The surface of sulfiredoxin covered by this nanobody spanned strands, loops and a helical stretch, mixing aromatic and aliphatic side chains with a few charges.

Target sequence: MSSDKLTSIHTAQIDEIHDVPLIVIRRPIPPVLDEVKVKSLMETYKTNPNQIPPIDVMWIKGSEGGNYYYSFGGCHRFEAVKRLKMEKIKCKLFQTSADDLLFYLGTKPDLK

Starting nanobody sequence: QVQLVESGGGLVRPGGSLRLSCAASGSLSSIFVAGWYRQAPGKQRELVARILREGFARYADSVKGRFTISRDNAKNAVYLQMNSLKPEDTAVYYCNAGYTLSSRNSYWGQGTQVTVSS

Structure prediction before any mutation:
């Protein structure tokens, strides 16, 4: 290894918060839910939703221009929104490639 | 600017255990993705494990079932519990962290030596 181990520099990255329809969010990992926590979040979504942080969502541009959305965390927030029959959930989008997803999915999806 | 500091390396016999720690300092207290890589002498650096901010973790096949990555949100720290260590696990272990999975920049620690030997 070289004598200089500086491997990165601090950079600003534009991460925007969006209201994303639940139906487009793929969640490949079954959730493990604490019912008390889900019910508490459901009440907060009704009374003061701005206190609830956005869930992290990986956004992939497909090879032919499609948009794909994957979430691996935020299962209690997602479940709360789903039970409340809300159409959208507040998300922070992180642009990701299909290659980066390989490590998490175990296969590289063919996304167009 | 972010600095990553690894600790917990050392010499251990085969079958033993070690726990590595990685503490992040600076403006990245909310690291999105963190992981451990290792590099044995004369080999390329290889991914060992990654963990997302919300706790989802994945492992290289060679360590699955023996190593556990975890995160302490209060301390913005990442850990690697290494059990059932083998001589093949001997390497310098590096912490890596960044804002996104595909960020243009990620941050590396200086490494901590793990030696598994009789």
């Amino acid at each position: 290894m070289s004598s200089d181990k500086l491997t990165s520099i601090h950079t600003a990255q534009i991460d925007e918060i969006h209201d994303v329809p639940l139906i487009v969010i793929r969640r490949p990992i079954p959730p493990v839910l604490d019912e008390v926590k889900v019910k508490s979040l459901m009440e907060t979504y009704k009374t003061n939703p701005n206190q609830i942080p956005p869930i992290d969502v990986m956004w992939i541009k497909g090879s032919e221009g499609g948009n794909y959305y994957y979430s691996f965390g935020g299962c209690h927030r997602f479940e709360a929104v789903k039970r409340l029959k809300m159409e959208k959930i507040k998300c922070k989008l992180f642009q990701t490639s299909a290659d980066d997803l390989l490590f998490y999915l175990g296969t590289k999806p063919d996304l167009k | 600017q972010v600095q990553l500091v690894e600790s917990g390396g050392g010499l251990v016999r085969p079958g033993g255990s070690l726990r590595l720690s990685c503490a992040a300092s600076g403006s990245l207290s909310s690291i999105f993705v963190a992981g451990w890589y290792r590099q044995a002498p004369g080999k390329q650096r290889e991914l060992v494990a990654r963990i997302l901010r919300e706790g989802f973790a994945r492992y290289a096949d060679s360590v699955k079932g023996r190593f556990t990555i975890s995160r302490d949100n209060a301390k913005n720290a990442v850990y690697l519990q290494m059990n059932s260590l083998k001589p093949e696990d001997t390497a310098v272990y590096y912490c890596n962290a960044g804002y996104t999975l595909s960020s243009r920049n990620s941050y590396w620690g200086q490494g901590t030596q793990v030696t598994v030997s009789s």

On the target, the strands supplied Asp56, Val57, Met58, Lys92 and Phe94; the loops Ile29, Phe72, Gly73, Gly74 and Thr96; and the helical stretch Asp100, Phe103 and Tyr104. Numbering is sequential along each chain, without an antibody scheme. All structures and shifts in binding were predicted, and none was measured. Each mutant was made from, and compared with, the best design so far, called the baseline.

## Mutant 1: R50N+L52D+Y99F

Binder Arg50 and Leu52 lay in CDR2 and Tyr99 in CDR3. Their contacts were unknown because the starting nanobody could not be placed reliably. Predicted binding was reduced. The mutant's placement was also uncertain, leaving no structural explanation.

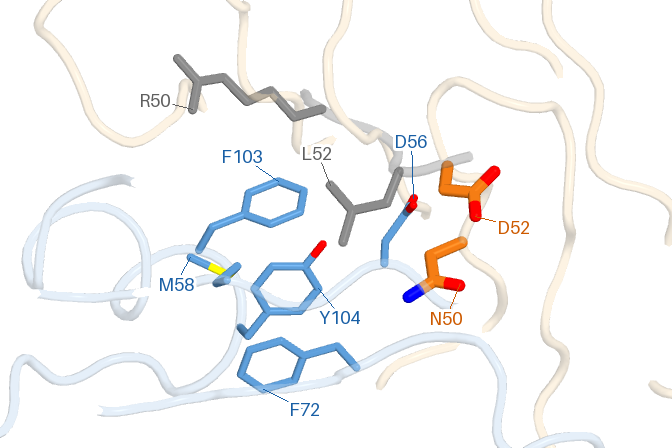
L52D and R50N near target Asp56, Met58, Phe72, Phe103 and Tyr104, with old side chains gray, new ones orange and target residues blue. These views use one predicted model apiece and draw its polar contacts as dashes; the description keeps to bonds found in a majority of the models.

## Mutant 2: N105L

Leucine replaced the binder's polar Asn105 in CDR3, whose partners were likewise unknown. Predicted binding was essentially unchanged. No dependable pose emerged, and the starting sequence remained the baseline.

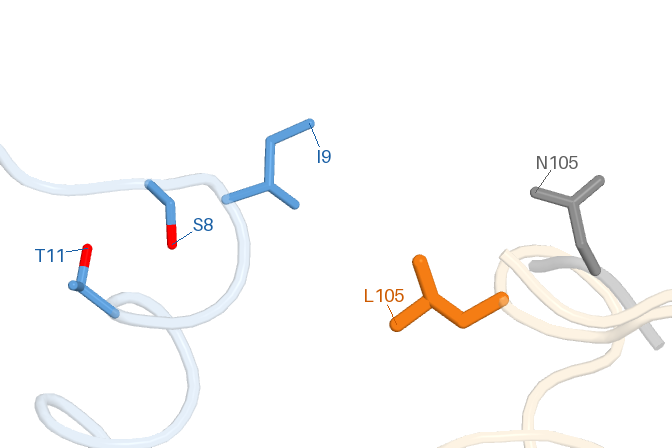
N105L with target Ser8, Ile9 and Thr11.

## Mutant 3: R58A+L101F

Binder Arg58 in CDR2 was shortened and Leu101 in CDR3 became aromatic; neither had assignable contacts. The calculation favored the pair, which became the baseline. A credible pose appeared, with Ala58 against target Phe103 and Tyr104, and Phe101 against target Met58, Thr96, Asp100 and Tyr104. Removing a long charged chain and adding a ring may both have suited this largely nonpolar surface.

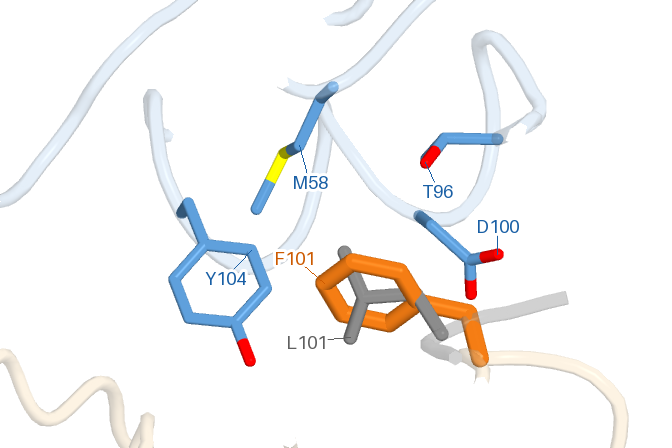
L101F with target Met58, Thr96, Asp100 and Tyr104.

## Mutant 4: F32L

In CDR1, Phe32 had rested on target Asp56 and Phe94. With leucine there, predicted binding improved, and the change was kept. Leu32 retained both partners, while binder Phe101 reached target Phe94 and binder Glu54 hydrogen-bonded to the target's Asp56 backbone. Some contacts disappeared, including a salt bridge from binder Arg50 to target Asp100. The smaller side chain perhaps let the nanobody settle differently against the strands.

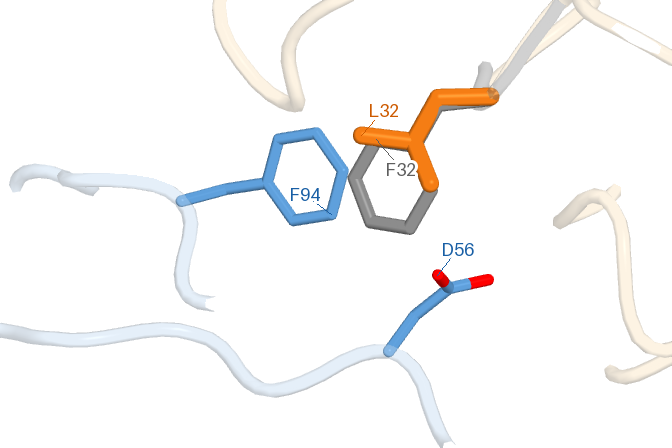
F32L with target Asp56 and Phe94.

## Mutant 5: E54T+F56Y+S103T

Glu54 in CDR2 had formed a salt bridge with target Arg77 and hydrogen bonds to the target backbone, but lay near the target's negative Asp56. Binder Phe56 had contacted target Ile29, Phe72 and Tyr104, while Ser103 in CDR3 grazed target Asp100.

Together the changes were expected to help, and all were carried forward. Thr54 hydrogen-bonded to the backbone of target Phe72. Tyr56 kept the ring's contacts and added a hydrogen bond to the backbone of target Tyr104, while Thr103 still only brushed Asp100. Relief of charge repulsion and the new bonds were plausible contributors, though inseparable here.

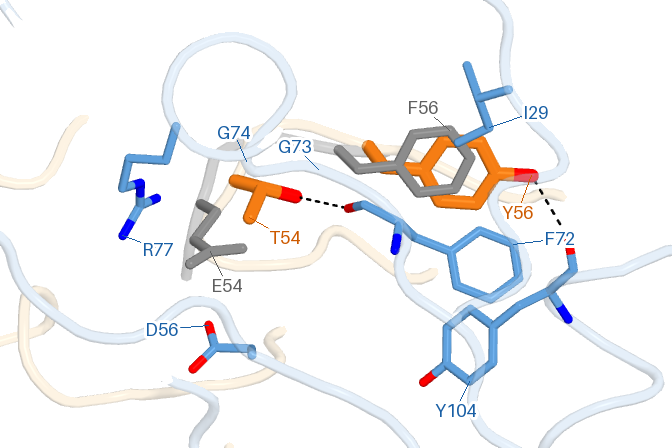
E54T and F56Y with target Ile29, Asp56, Phe72, Arg77 and Tyr104.

## Mutant 6: R50M+T54L

Binder Arg50 had leaned on target Phe103 and Tyr104, hydrogen-bonding to the latter, and Thr54 had bonded to the target's Phe72 backbone. Predicted binding was greatly reduced. Met50 still met both rings and Leu54 lay against target Gly73, but both hydrogen bonds were gone. Nonpolar contact alone was apparently a poor substitute at one or both positions.

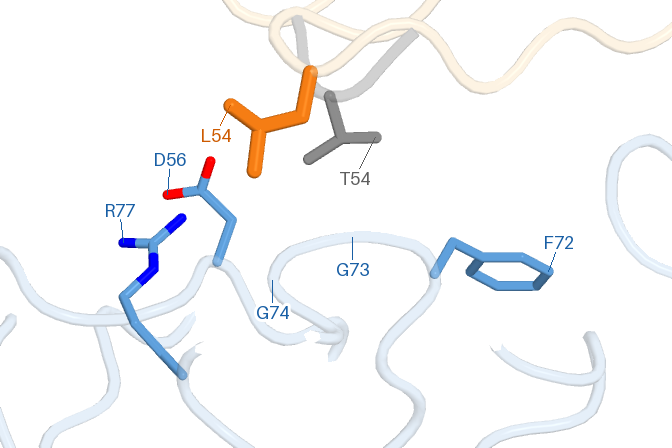
T54L with target Asp56, Phe72, Gly73, Gly74 and Arg77.

## Mutant 7: L32E+Y56V

Binder Leu32 had touched target Asp56 and Phe94, and binder Tyr56 had spanned target Ile29, Phe72 and Tyr104. The calculation strongly disfavored this combination and gave no reliable pose. Glutamate may have been repelled by Asp56, and valine was probably too short to replace the ring.

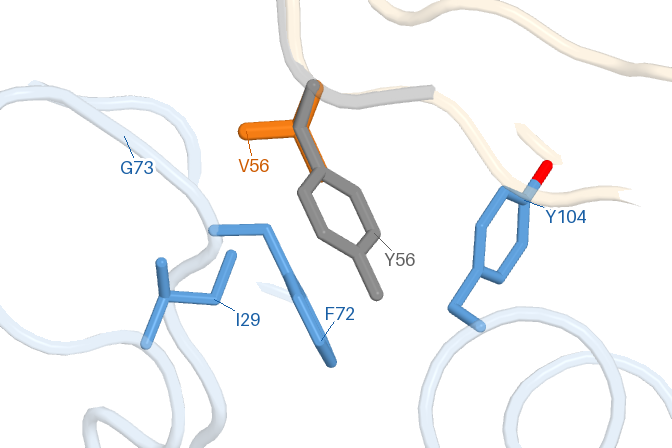
Y56V, overlaid on the baseline pose, with target Ile29, Phe72, Gly73 and Tyr104.

## Mutant 8: R53H+F101L

Arg53 in CDR2 had formed a salt bridge with target Asp56, close to the target's positive Lys92. Binder Phe101 had covered target Met58, Phe94 and Tyr104. These changes were expected to hurt badly. The mutant could not be placed with confidence, so losing the salt bridge or the ring's broad contact remained only possible causes.

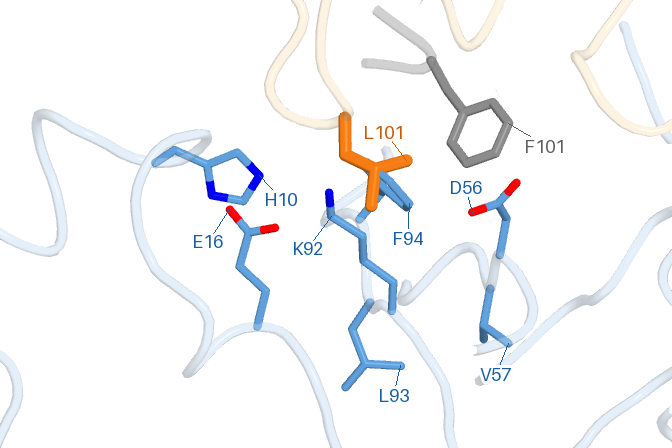
F101L, overlaid on the baseline pose, with target Asp56, Val57, Lys92 and Phe94.

## Mutant 9: V33A

Val33 in CDR1 had only skimmed target Tyr104. Trimming it improved predicted binding and set a new baseline. Ala33 made similarly little contact, but binder Thr103 now pressed against target Asp100, hydrogen-bonding through both backbone and side chain. Target Tyr104 lost its bond to binder Arg50 and its packing with binder Phe101. The benefit seemed indirect, perhaps from giving CDR3 room to shift.

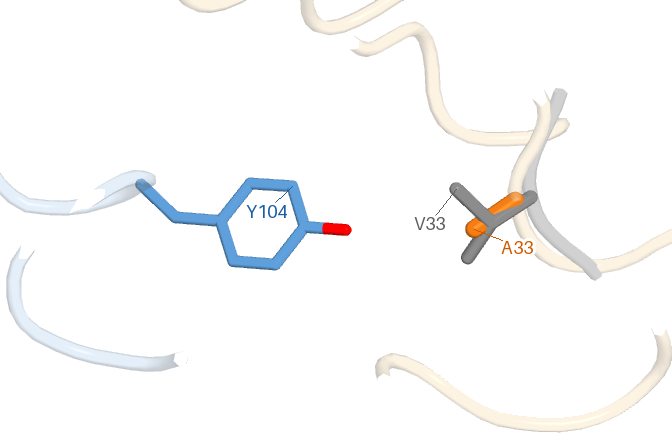
V33A with target Tyr104.

## Mutant 10: F101L

Binder Phe101 now lay across target Asp56, Met58, Phe94 and Thr96, with a backbone hydrogen bond to target Tyr104. This single change sharply reduced predicted binding. Leu101 touched Met58, Thr96 and Tyr104 but missed Asp56 and Phe94, and binder Thr54 and Thr103 lost their hydrogen bonds to the target. The ring probably both covered the strands and steadied the wider interface.

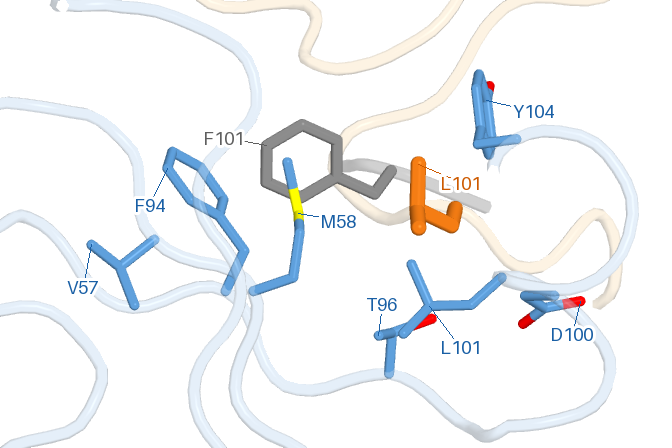
F101L with target Met58, Phe94, Thr96, Asp100 and Tyr104.

## Mutant 11: A33I+A58I+S102H

Three small binder residues grew. Ala33 had grazed target Tyr104, Ala58 had sat against target Phe103 and Tyr104, and Ser102 in CDR3 had brushed target Asp100 and Tyr104. The set was heavily disfavored by the calculation. No trustworthy pose remained, although crowding against the helix was a reasonable guess.

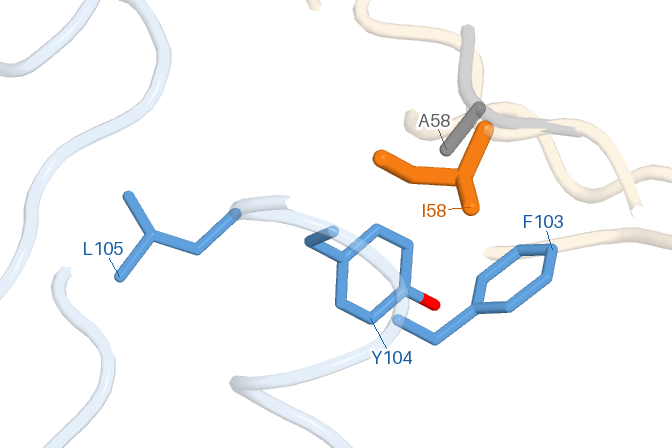
A58I, overlaid on the baseline pose, with target Phe103, Tyr104 and Leu105.

## Mutant 12: A58G+F101L

This pair removed the binder's Ala58 methyl from target Phe103 and Tyr104, and its Phe101 ring from the patch around target Met58 and Phe94. Predicted binding was much reduced. Gly58 scarcely reached the helix, Leu101 again missed Phe94, and binder Thr54 again lost its hydrogen bond. Since F101L alone had been costly, glycine's share was unclear.

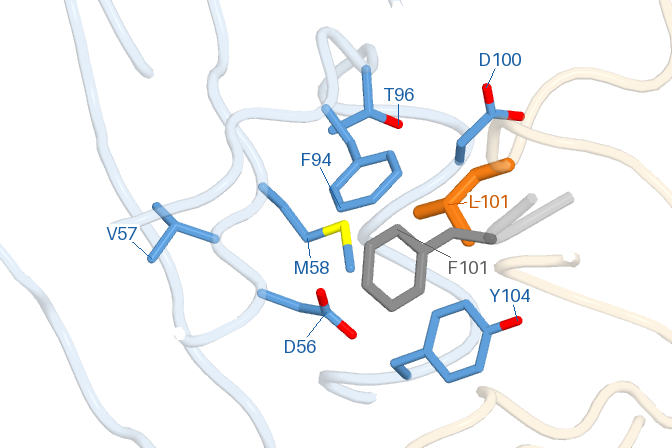
F101L with target Asp56, Met58, Phe94, Thr96, Asp100 and Tyr104.

## Mutant 13: A34V+R104S

Neither Ala34 in CDR1 nor Arg104 in CDR3 had touched the target consistently. The calculation favored the changes, and both entered the baseline. The new side chains made no steady contact either. Binder Phe101 regained its packing with target Tyr104, but binder Arg53 approached the like charge of target Lys92, and binder Arg50 and Leu52 each lost a partner. The contacts did not clearly explain the gain.

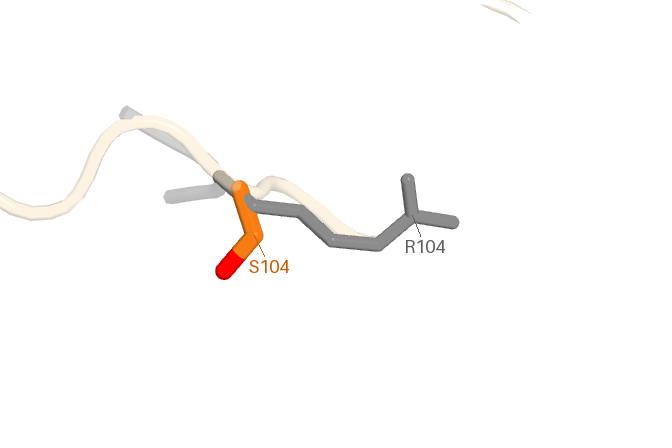
R104S, with no target residue near enough to draw.

## Mutant 14: Y56I

Binder Tyr56 had nestled among target Ile29, Phe72 and Tyr104, bonding to the Tyr104 backbone. Isoleucine was expected to hurt severely, and the pose became uncertain. Hydrophobicity alone seemed insufficient, since a branched aliphatic chain offers neither a flat ring nor a hydroxyl.

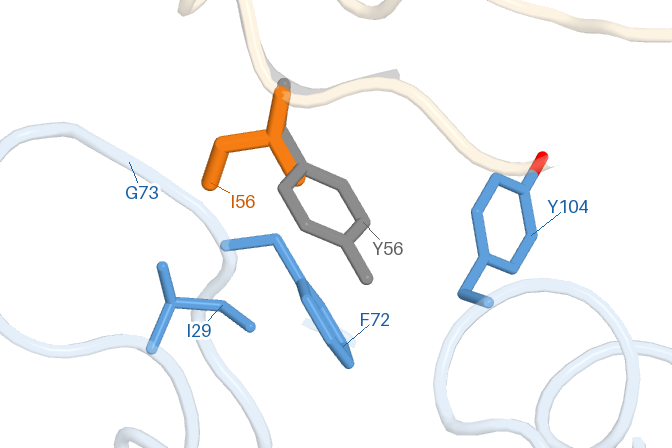
Y56I, overlaid on the baseline pose, with target Ile29, Phe72, Gly73 and Tyr104.

## Mutant 15: T54L+A58W+T103Y

Binder Thr54 and Thr103 had hydrogen-bonded to target Phe72 and Asp100 respectively, while Ala58 abutted target Phe103 and Tyr104. With all three enlarged, predicted binding was greatly reduced. The complex could not be modelled confidently; lost hydrogen bonds and excess bulk were both possible reasons.

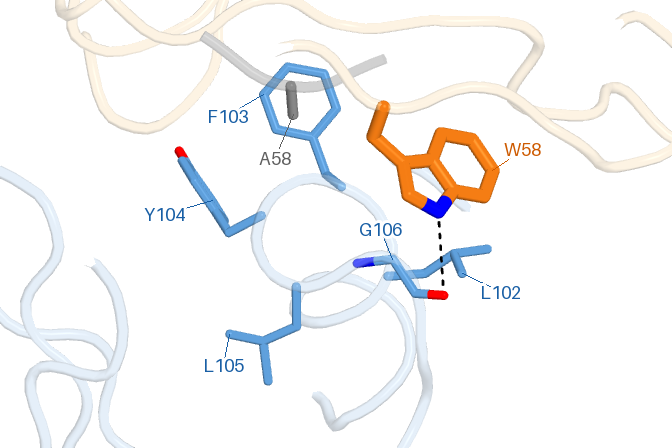
A58W with target Leu102, Phe103, Tyr104, Leu105 and Gly106.

## Mutant 16: L32D+R53H+S102Y

Binder Leu32 had contacted target Asp56 and Phe94, Arg53 had paired with that aspartate, and Ser102 had lightly touched the target helix. The calculation strongly disfavored the trio, and no convincing pose resulted. Adding an acid near Asp56 while removing its positive partner may have been unfavorable, as may tyrosine's bulk.

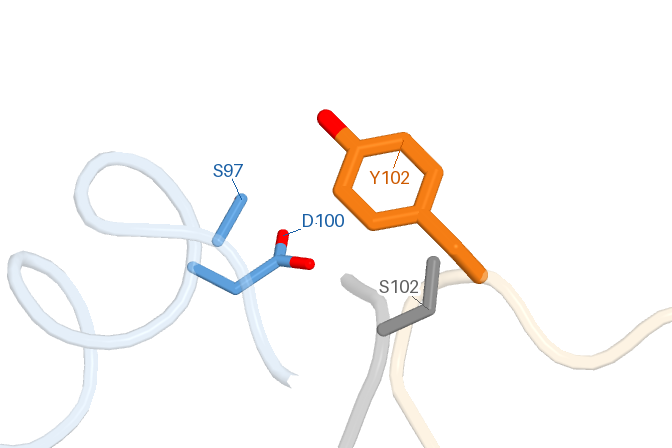
S102Y, overlaid on the baseline pose, with target Ser97 and Asp100.

## The resulting design

Mutant 13 was the best overall, with predicted binding much improved over the start. It carried F32L+V33A+A34V+E54T+F56Y+R58A+L101F+S103T+R104S.

Final sequence: QVQLVESGGGLVRPGGSLRLSCAASGSLSSILAVGWYRQAPGKQRELVARILRTGYAAYADSVKGRFTISRDNAKNAVYLQMNSLKPEDTAVYYCNAGYTFSTSNSYWGQGTQVTVSS

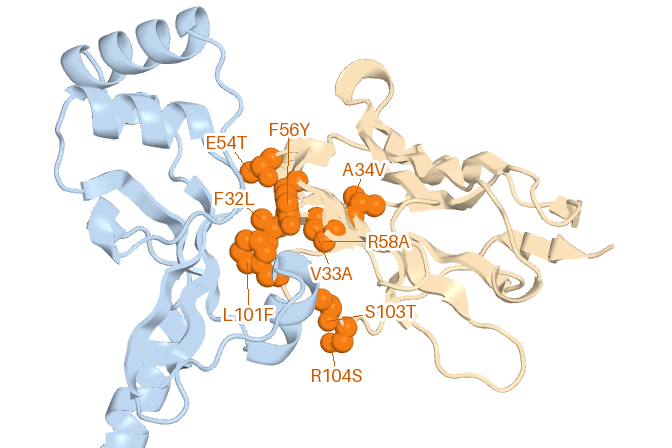
The whole final complex, with the target pale blue, the binder pale orange and side chains that differ from the start as orange spheres.

The predictions most clearly favored two aromatic binder residues, each tested by a single change: Tyr56 against target Ile29, Phe72 and Tyr104, and Phe101 across target Met58, Phe94, Thr96 and Tyr104. Binder Arg50, Leu52, Ala58 and Thr103 also gathered around Tyr104, while framework Leu47 met target Phe103. In CDR1, single changes favored the smaller Leu32 and Ala33.

Less direct evidence, from combined changes, supported a small residue at binder position 58 and matched polar partners: binder Arg50 with target Tyr104, Arg53 with target Asp56, Thr54 with the target's Phe72 backbone, and Thr103 with target Asp100. The predictions argued against aliphatic replacements for either ring and, more tentatively, against acids near target Asp56, leucine at binder position 54, and added bulk facing the helix.